Side-chain preferences of a nanobody against an archaeal flavodoxin-like domain-containing protein

The target is a flavodoxin-like domain-containing protein from Archaea: MKILITYFSNTGNTEKVANAMKDALSDQEIDLFKAKEMNPQNLNNYDIVILGSGIYAGKINRSILDLMKRADQIPSKFILFNTHASLEHYQHSFKRVKKIISNAGAEVIGEWDCRGDNIGLPKEIIEQRLASLPPEERKKAEKSQKDLKGRPNNEDLNNAKKFITSIIK

The starting binder is a nanobody (VHH): EVQLVESGGGVVQPGGSLRLSCAASGFTFSSNSMYWYRQAAGIERELIASISKSGSTTYVDSVKGRFTISRDNSENTMYLQMNSLRAEDTGLYYCAAWVLEGDIARRYWGQGTLVTVSS

Structure prediction before any mutation:
């Protein structure tokens, strides 16, 4: 079985997950490429393609969508994952990619996510977002921001390994 | 061998109508969704309309209410009725199909038919 992991990672969060998944599948033939480095016409070289992205403003990075839009041959099986800072608005981030997959008659056989620390955002932006919230919502958001620190952590990466081995085995 | 052949393109005045056809062979037409794409000069091909095997349709906003996709499974043919044509509708029109061949989904294209809307 030949597997591709292809991803976009701005701050390294998604890259950590991608590497953990690759390590968990070390008994398989696995290629790991950033999405911008992937030739769309080579996706059909793989039996399973795993797509990963960080989530920014509720969206995956454009490089993932562009890869899928340009491919003329794709495998029948896909796995999706994302890392996200927010507890909201990440669940539909792959909607357009899922439509391309389903239109081709292919299938998403698994989807996974975890939190990723937003160390790439300026503190001012984070503070402005928190300050714009009503007091009750602000308290929840501040707790969520504290919980976010250091993620993906080792427990998150172990969960990613369990997830991917449970589907591929 | 999968083949898709478009026809019906031509030159038309703004506000006019054209009907495009896509004749399909080499796969089970009635079991596959079918697609129309459009390519204007300097732009990548864009999906404009789709029709599922059950007849369910989708359209991009720029053509809704003006274009109607349809299919005739007995003739292995898909159609695009284009009404109220505008200058921005000028371009090459392609039909497309995804065909699952074992473990690989392959997208097939026709050669395209030219639509020119000129004042």
């Amino acid at each position: 079985m030949k597997i591709l992991i292809t991803y976009f990672s701005n701050t390294g969060n998604t890259e950590k997950v991608a590497n953990a998944m690759k390590d968990a599948l070390s008994d398989q033939e696995i290629d790991l490429f950033k999405a911008k480095e992937m030739n769309p016409q080579n996706l059909n070289n793989y039996d399973i393609v795993i797509l990963g992205s960080g989530i920014y403003a509720g969206k995956i990075n454009r490089s993932i969508l562009d890869l899928m839009k340009r491919a003329d041959q794709i495998p029948s099986k896909f796995i999706l994952f994302n890392t996200h800072a927010s507890l909201e608005h990440y669940q539909h981030s792959f909607k357009r990619v899922k439509k391309i997959i389903s239109n081709a008659g292919a299938e998403v056989i698994g989807e996974w996510d975890c939190r990723g620390d937003n160390i790439g955002l300026p503190k001012e932006i984070i503070e402005q977002r928190l300050a714009s919230l009503p007091p009750e919502e602000r308290k929840k958001a501040e707790k969520s921001q504290k919980d976010l620190k250091g993620r993906p952590n080792n427990e998150d990466l172990n969960n990613a390994k369990k997830f991917i081995t449970s589907i591929i085995k | 061998e999968v083949q898709l052949v478009e026809s019906g393109g031509g030159v038309v005045q703004p506000g006019g109508s054209l009907r495009l056809s896509c004749a399909a062979s080499g796969f089970t037409f009635s079991s596959n969704s079918m697609y129309w794409y459009r390519q204007a000069a300097g732009i990548e091909r864009e999906l404009i309309a789709s029709i599922s095997k059950s007849g369910s349709t989708t359209y991009v906003d720029s053509v809704k209410g003006r274009f109607t996709i349809s299919r005739d499974n007995s003739e292995n043919t898909m159609y695009l009725q284009m009404n109220s044509l505008r200058a921005e509708d000028t371009g090459l029109y392609y039909c497309a199909a995804w065909v699952l061949e074992g473990d690989i989904a392959r997208r097939y294209w026709g050669q395209g038919t030219l639509v020119t809307v000129s004042s």

The site is formed by the target loop around Asp72 to Ser76 and by helical residues including Asn44, Lys69, Arg70, Asn103 and Ala104. The binder's CDR3 runs along that loop, joined to it by backbone hydrogen bonds. From the framework, binder Glu44 forms a salt bridge with target Arg70, and binder Trp109 hydrogen-bonds to target Asp72.

Residues are numbered sequentially along each chain, not by an antibody scheme. All structures and binding effects described here are computed, and none is measured. Each variant carries one substitution and is compared with the incumbent, the best design up to that point.

With tryptophan in place of Ile104 in the binder's CDR3, predicted affinity falls. Isoleucine rests against target Asn44, whereas the variant cannot be placed reliably on the target. The broad, rigid indole may fit poorly here.

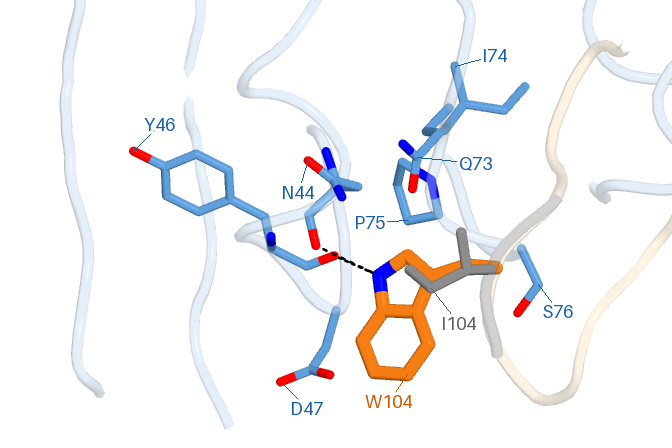
Tryptophan (orange) in place of binder Ile104 (gray), with target residues including Asn44, Asp47 and Ile74 in blue. Each close-up shows one of several predicted models, with close polar atoms joined by dashes; the text goes by what most predictions agree on, which may be fewer bonds.

Leucine in place of Ala105 in CDR3 ranks better, and this variant becomes the incumbent. Alanine shares a backbone hydrogen bond with target Ile74 and touches target Ala104. Leucine keeps both and also lies against target Ile74, Ser76, Gly105 and Ala106, probably filling space that a methyl group leaves empty. Elsewhere, binder Ile104 gains contact with target Ile74, binder Trp98 loses contact with target Asn103, and binder Asp103 gives up its backbone bond to target Ser76.

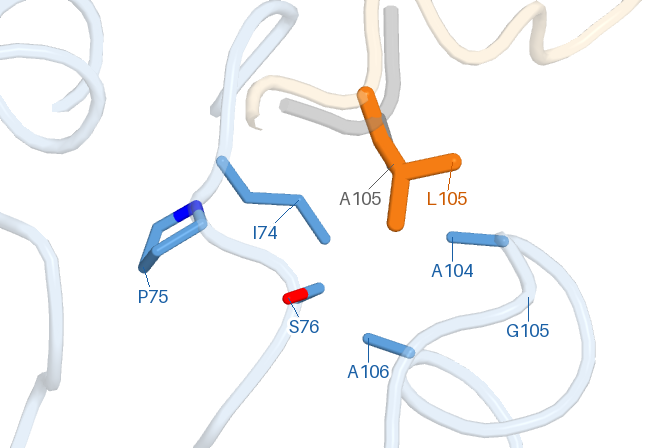
Leucine in place of binder Ala105, with target Ile74 to Ser76 and Ala104 to Ala106.

Tyrosine in place of Trp98 in CDR3 is expected to give a far weaker binder. Tryptophan sits against target Asp72, Ile74 and Ala104, spanning loop and helix. No dependable binding mode emerges with tyrosine, whose smaller ring may cover too little of this surface.

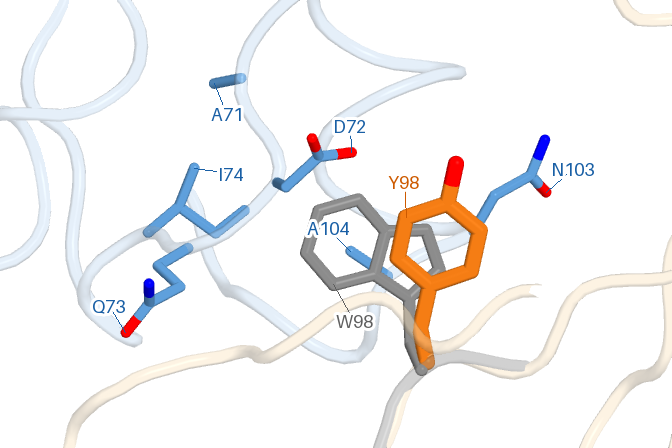
Tyrosine in place of binder Trp98, laid onto the earlier pose, with target Asp72, Ile74 and Ala104.

With histidine in place of Arg107 in CDR3, predicted affinity falls sharply. Arginine lies against target Asp72, holds it through a salt bridge and a backbone hydrogen bond, and also bonds to the backbone of target Lys69 and Ala71. The variant's placement is uncertain. Histidine is shorter and mostly neutral, so it probably cannot sustain this network.

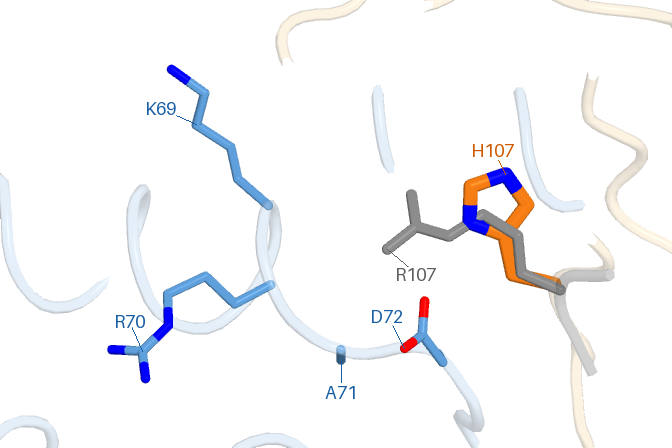
Histidine in place of binder Arg107, laid onto the earlier pose, with target Lys69 to Asp72.

Histidine in place of the binder's Leu105 ranks far worse. Leucine nestles between the target segments around Ile74 and Ala104, but histidine yields no trustworthy complex. A flat, polar ring plausibly costs more to bury there than an aliphatic chain.

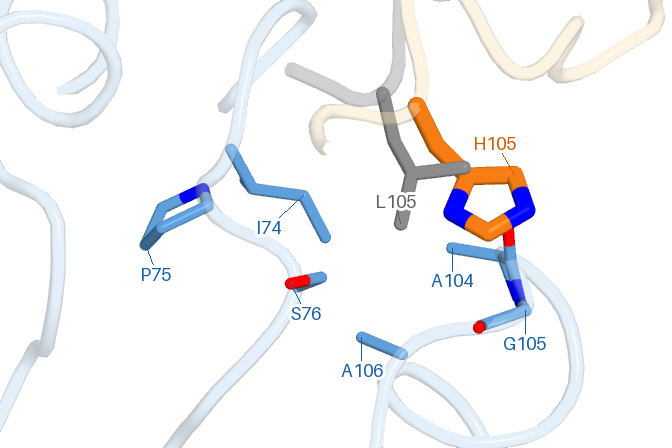
Histidine in place of binder Leu105, laid onto the earlier pose, with target Ile74, Ser76 and Ala104.

Threonine in place of the same Leu105 also ranks far worse. Its contacts cannot be assigned, but this short, polar side chain likely lacks leucine's reach toward target Ser76 and Ala106. Together with alanine and histidine, it suggests that both length and nonpolar character matter.

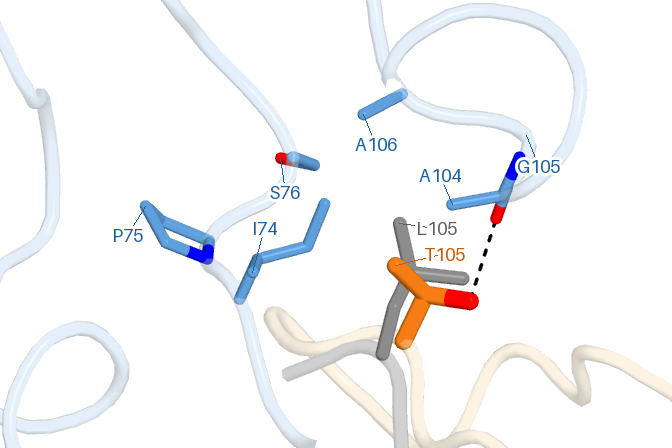
Threonine in place of binder Leu105, with target Ile74, Ser76, Ala104 and Ala106.

With leucine in place of Thr58 in CDR2, predicted affinity falls steeply. Threonine only grazes target Lys99, yet the variant has no well-defined position on the target. So light a contact does not explain the loss.

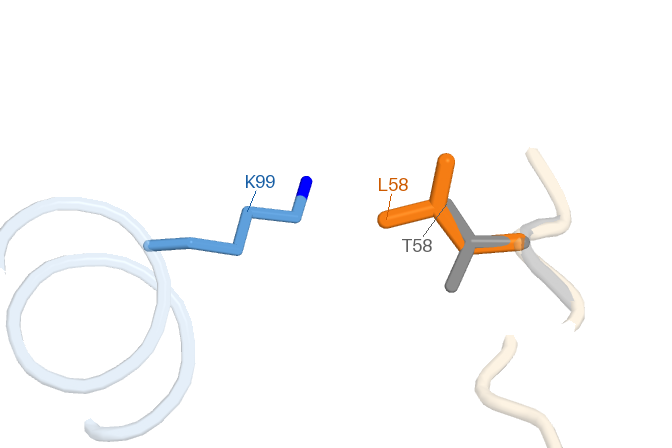
Leucine in place of binder Thr58, laid onto the earlier pose, with target Lys99.

The variant with phenylalanine in place of binder Trp98 is expected to be a much weaker binder. No reliable arrangement replaces tryptophan's contacts with target Asp72, Ile74 and Ala104. Phenylalanine lacks tyrosine's hydroxyl and still fares badly, which points to the indole's size and shape as the missing features.

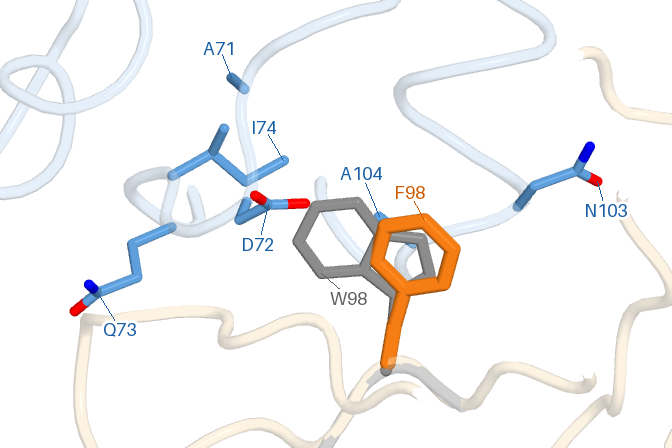
Phenylalanine in place of binder Trp98, laid onto the earlier pose, with target Asp72, Ile74 and Ala104.

Glutamine in place of binder Ile104 ranks worse. In the incumbent, isoleucine touches target Asn44, Gln73 and Ile74, while the variant's binding mode is unresolved. A neutral amide may sacrifice that packing without gaining enough in return.

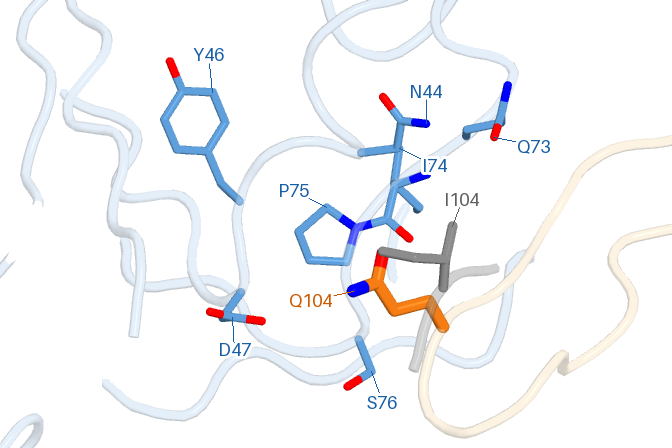
Glutamine in place of binder Ile104, laid onto the earlier pose, with target Asn44, Gln73 and Ile74.

Valine in place of Tyr35 in CDR1 leaves predicted affinity about the same, and the incumbent stays. Tyrosine leans on target Asn103 and hydrogen-bonds to its backbone. The variant docks differently, with valine against target Asn39, so the tie does not show that valine can do tyrosine's job.

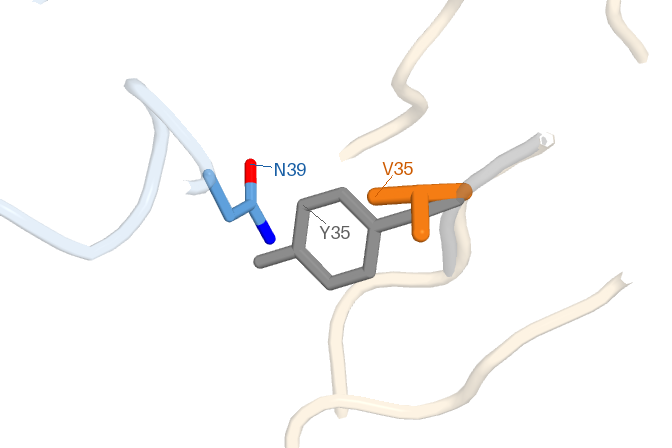
Valine in place of binder Tyr35, with target Asn39 and the earlier binder laid onto the new pose.

Lysine in place of binder Trp98 ranks far worse. Although tryptophan borders the acidic target Asp72, a positive charge here produces no credible complex. A slender chain is presumably a poor substitute for a broad ring against target Ile74 and Ala104.

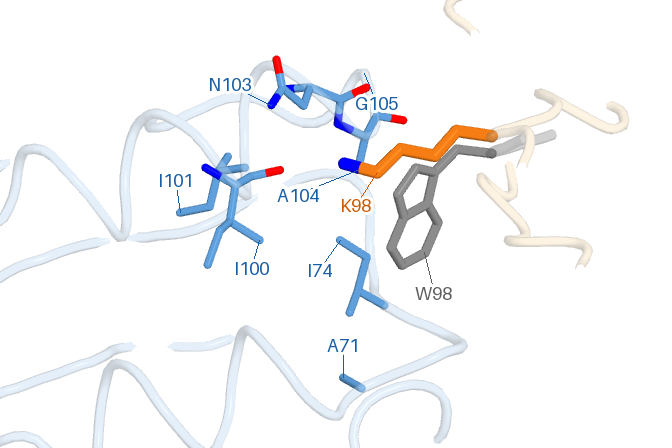
Lysine in place of binder Trp98, laid onto the earlier pose, with target Ile74, Asn103 and Ala104.

With aspartate in place of binder Tyr35, predicted affinity falls a long way. The modelled complex is too uncertain to show what replaces tyrosine's contact with target Asn103. A short carboxylate cannot donate a hydrogen bond and may be costly to shield from water here.

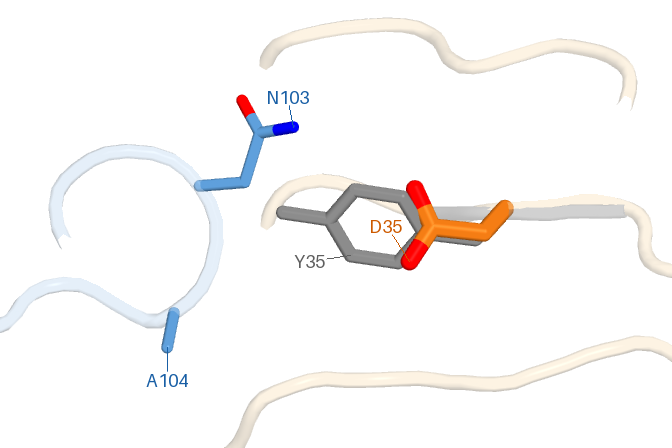
Aspartate in place of binder Tyr35, laid onto the earlier pose, with target Asn103 and Ala104.

Valine in place of binder Arg107 is expected to make a far weaker binder. The variant finds no convincing orientation, and valine's side chain can supply neither the salt bridge to target Asp72 nor the bonds to target Lys69 and Ala71. As with histidine, the likely deficit is reach and charge.

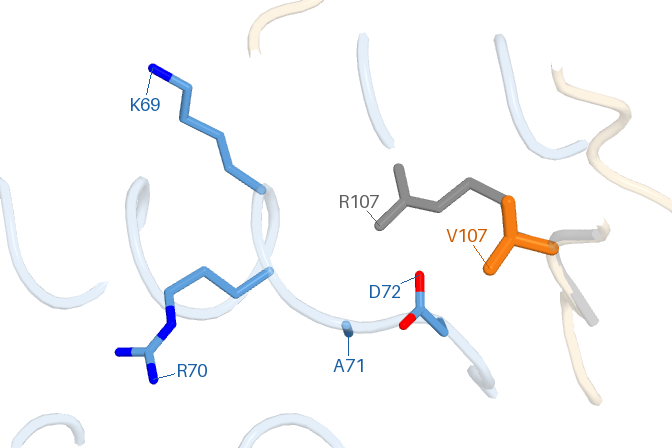
Valine in place of binder Arg107, laid onto the earlier pose, with target Lys69 to Asp72.

With arginine in place of binder Ile104, predicted affinity rises sharply, and the substitution joins Leu105 in the incumbent. Where isoleucine only touches target Asn44, Gln73 and Ile74, arginine forms a salt bridge with target Asp47, hydrogen-bonds to the backbone of target Asn44 and Tyr46, and lies along target Asn44 and Pro75. Its long, charged side chain appears to satisfy polar groups in a way that tryptophan and glutamine cannot. The gain comes despite binder Leu105 losing its packing against target Ile74 and binder Arg106 losing its hydrogen bond to target Gln73.

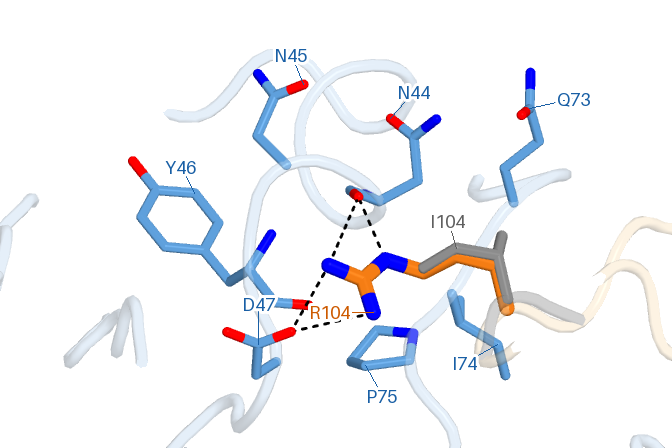
Arginine in place of binder Ile104, with target Asn44, Tyr46, Asp47 and Pro75.

Arginine in place of Asn32 in CDR1 ranks about level with the incumbent and is not carried forward. Asparagine has no persistent target contact, whereas arginine hydrogen-bonds to the backbone of target Ala104. The cost of ordering and desolvating a flexible side chain may cancel that benefit.

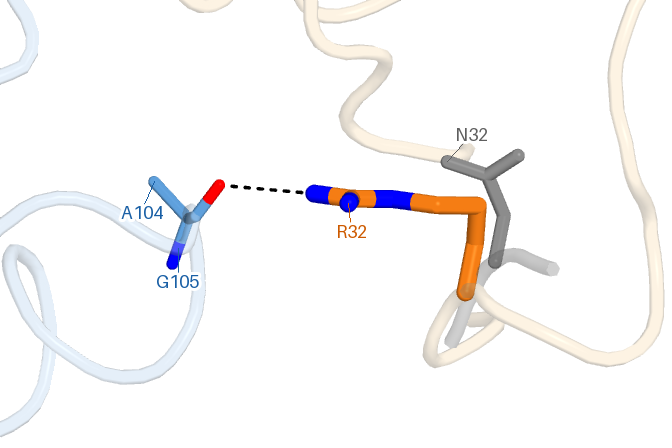
Arginine in place of binder Asn32, with target Ala104 and Gly105.

Leucine in place of Arg106 in CDR3 ranks far worse. In the incumbent this arginine merely rests against target Gln73, yet the variant cannot be positioned with any certainty. That contact alone does not account for so large an effect.

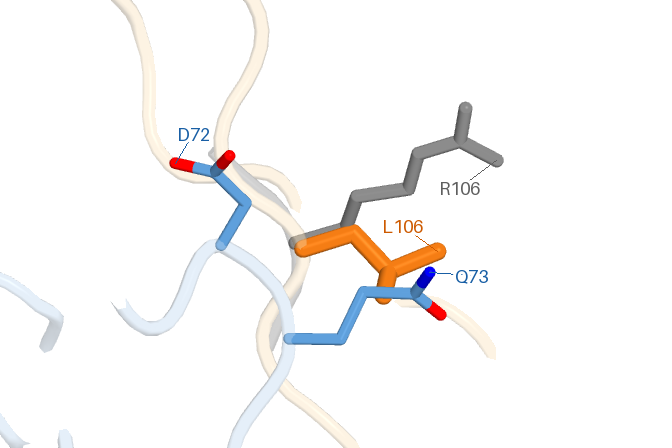
Leucine in place of binder Arg106, laid onto the earlier pose, with target Asp72 and Gln73.

The variant with leucine in place of binder Tyr35 is expected to be a stronger binder and becomes the incumbent. Leucine stays against target Asn103 without tyrosine's hydrogen bond, and binder Leu105 loses contact with target Gly105. No new contact explains the gain. Read alongside valine and aspartate, it suggests that a medium-sized nonpolar side chain fits this spot best.

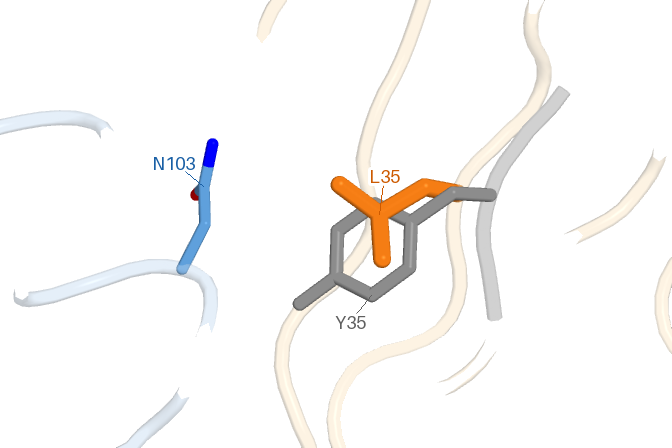
Leucine in place of binder Tyr35, with target Asn103.

With isoleucine in place of binder Arg104, predicted affinity falls, so arginine stays. Isoleucine again touches target Asn44, Gln73 and Ile74, but the salt bridge to target Asp47 and arginine's bonds to the target backbone disappear. Binder Asp103 no longer sits close to the like-charged target Asp47, a relief that seems too small to compensate.

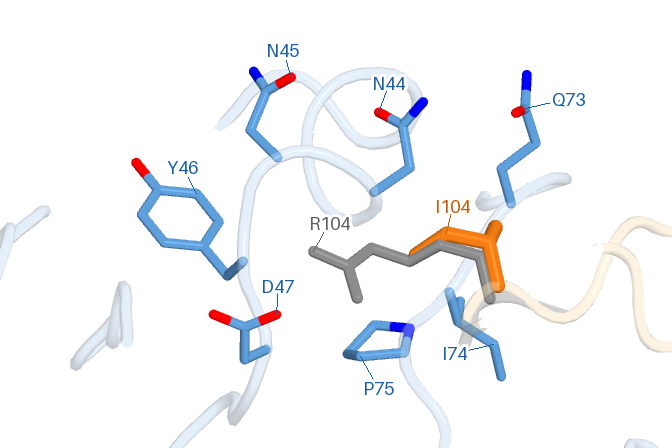
Isoleucine in place of binder Arg104, with target Asn44, Asp47, Gln73 and Ile74.

The best design overall carries Leu35, Arg104 and Leu105, ranks far better than the start and has a confidently predicted interface: EVQLVESGGGVVQPGGSLRLSCAASGFTFSSNSMLWYRQAAGIERELIASISKSGSTTYVDSVKGRFTISRDNSENTMYLQMNSLRAEDTGLYYCAAWVLEGDRLRRYWGQGTLVTVSS

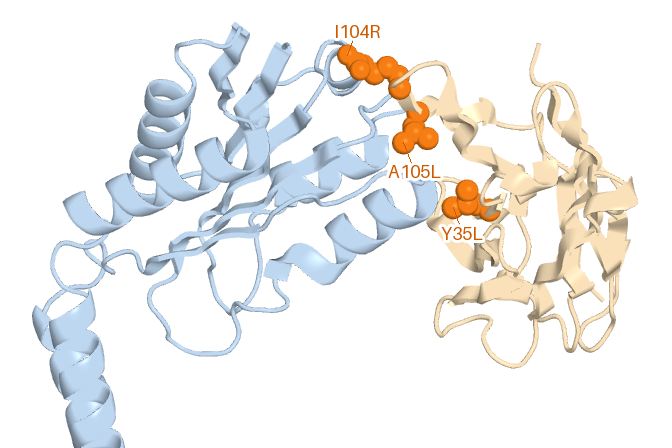
The whole final complex, with the target pale blue, the binder pale orange and side chains that differ from the start as orange spheres.

Against this target, the predictions favor a CDR3 that pairs its backbone with target Asp72 and Ile74 and anchors an arginine at binder positions 104 and 107. Each arginine combines a salt bridge, to target Asp47 and Asp72 respectively, with hydrogen bonds to the target backbone. For packing, they favor tryptophan at binder position 98 and leucine at 105, both against target Ala104, and leucine at 35 against target Asn103. Binder Thr58 and Arg106 are best kept despite their modest contacts, while framework Glu44 and Trp109 make polar contacts that no variant tests. The predictions argue against smaller rings or lysine at binder position 98, neutral replacements at 104 and 107, small or polar side chains at 105, and aspartate at 35.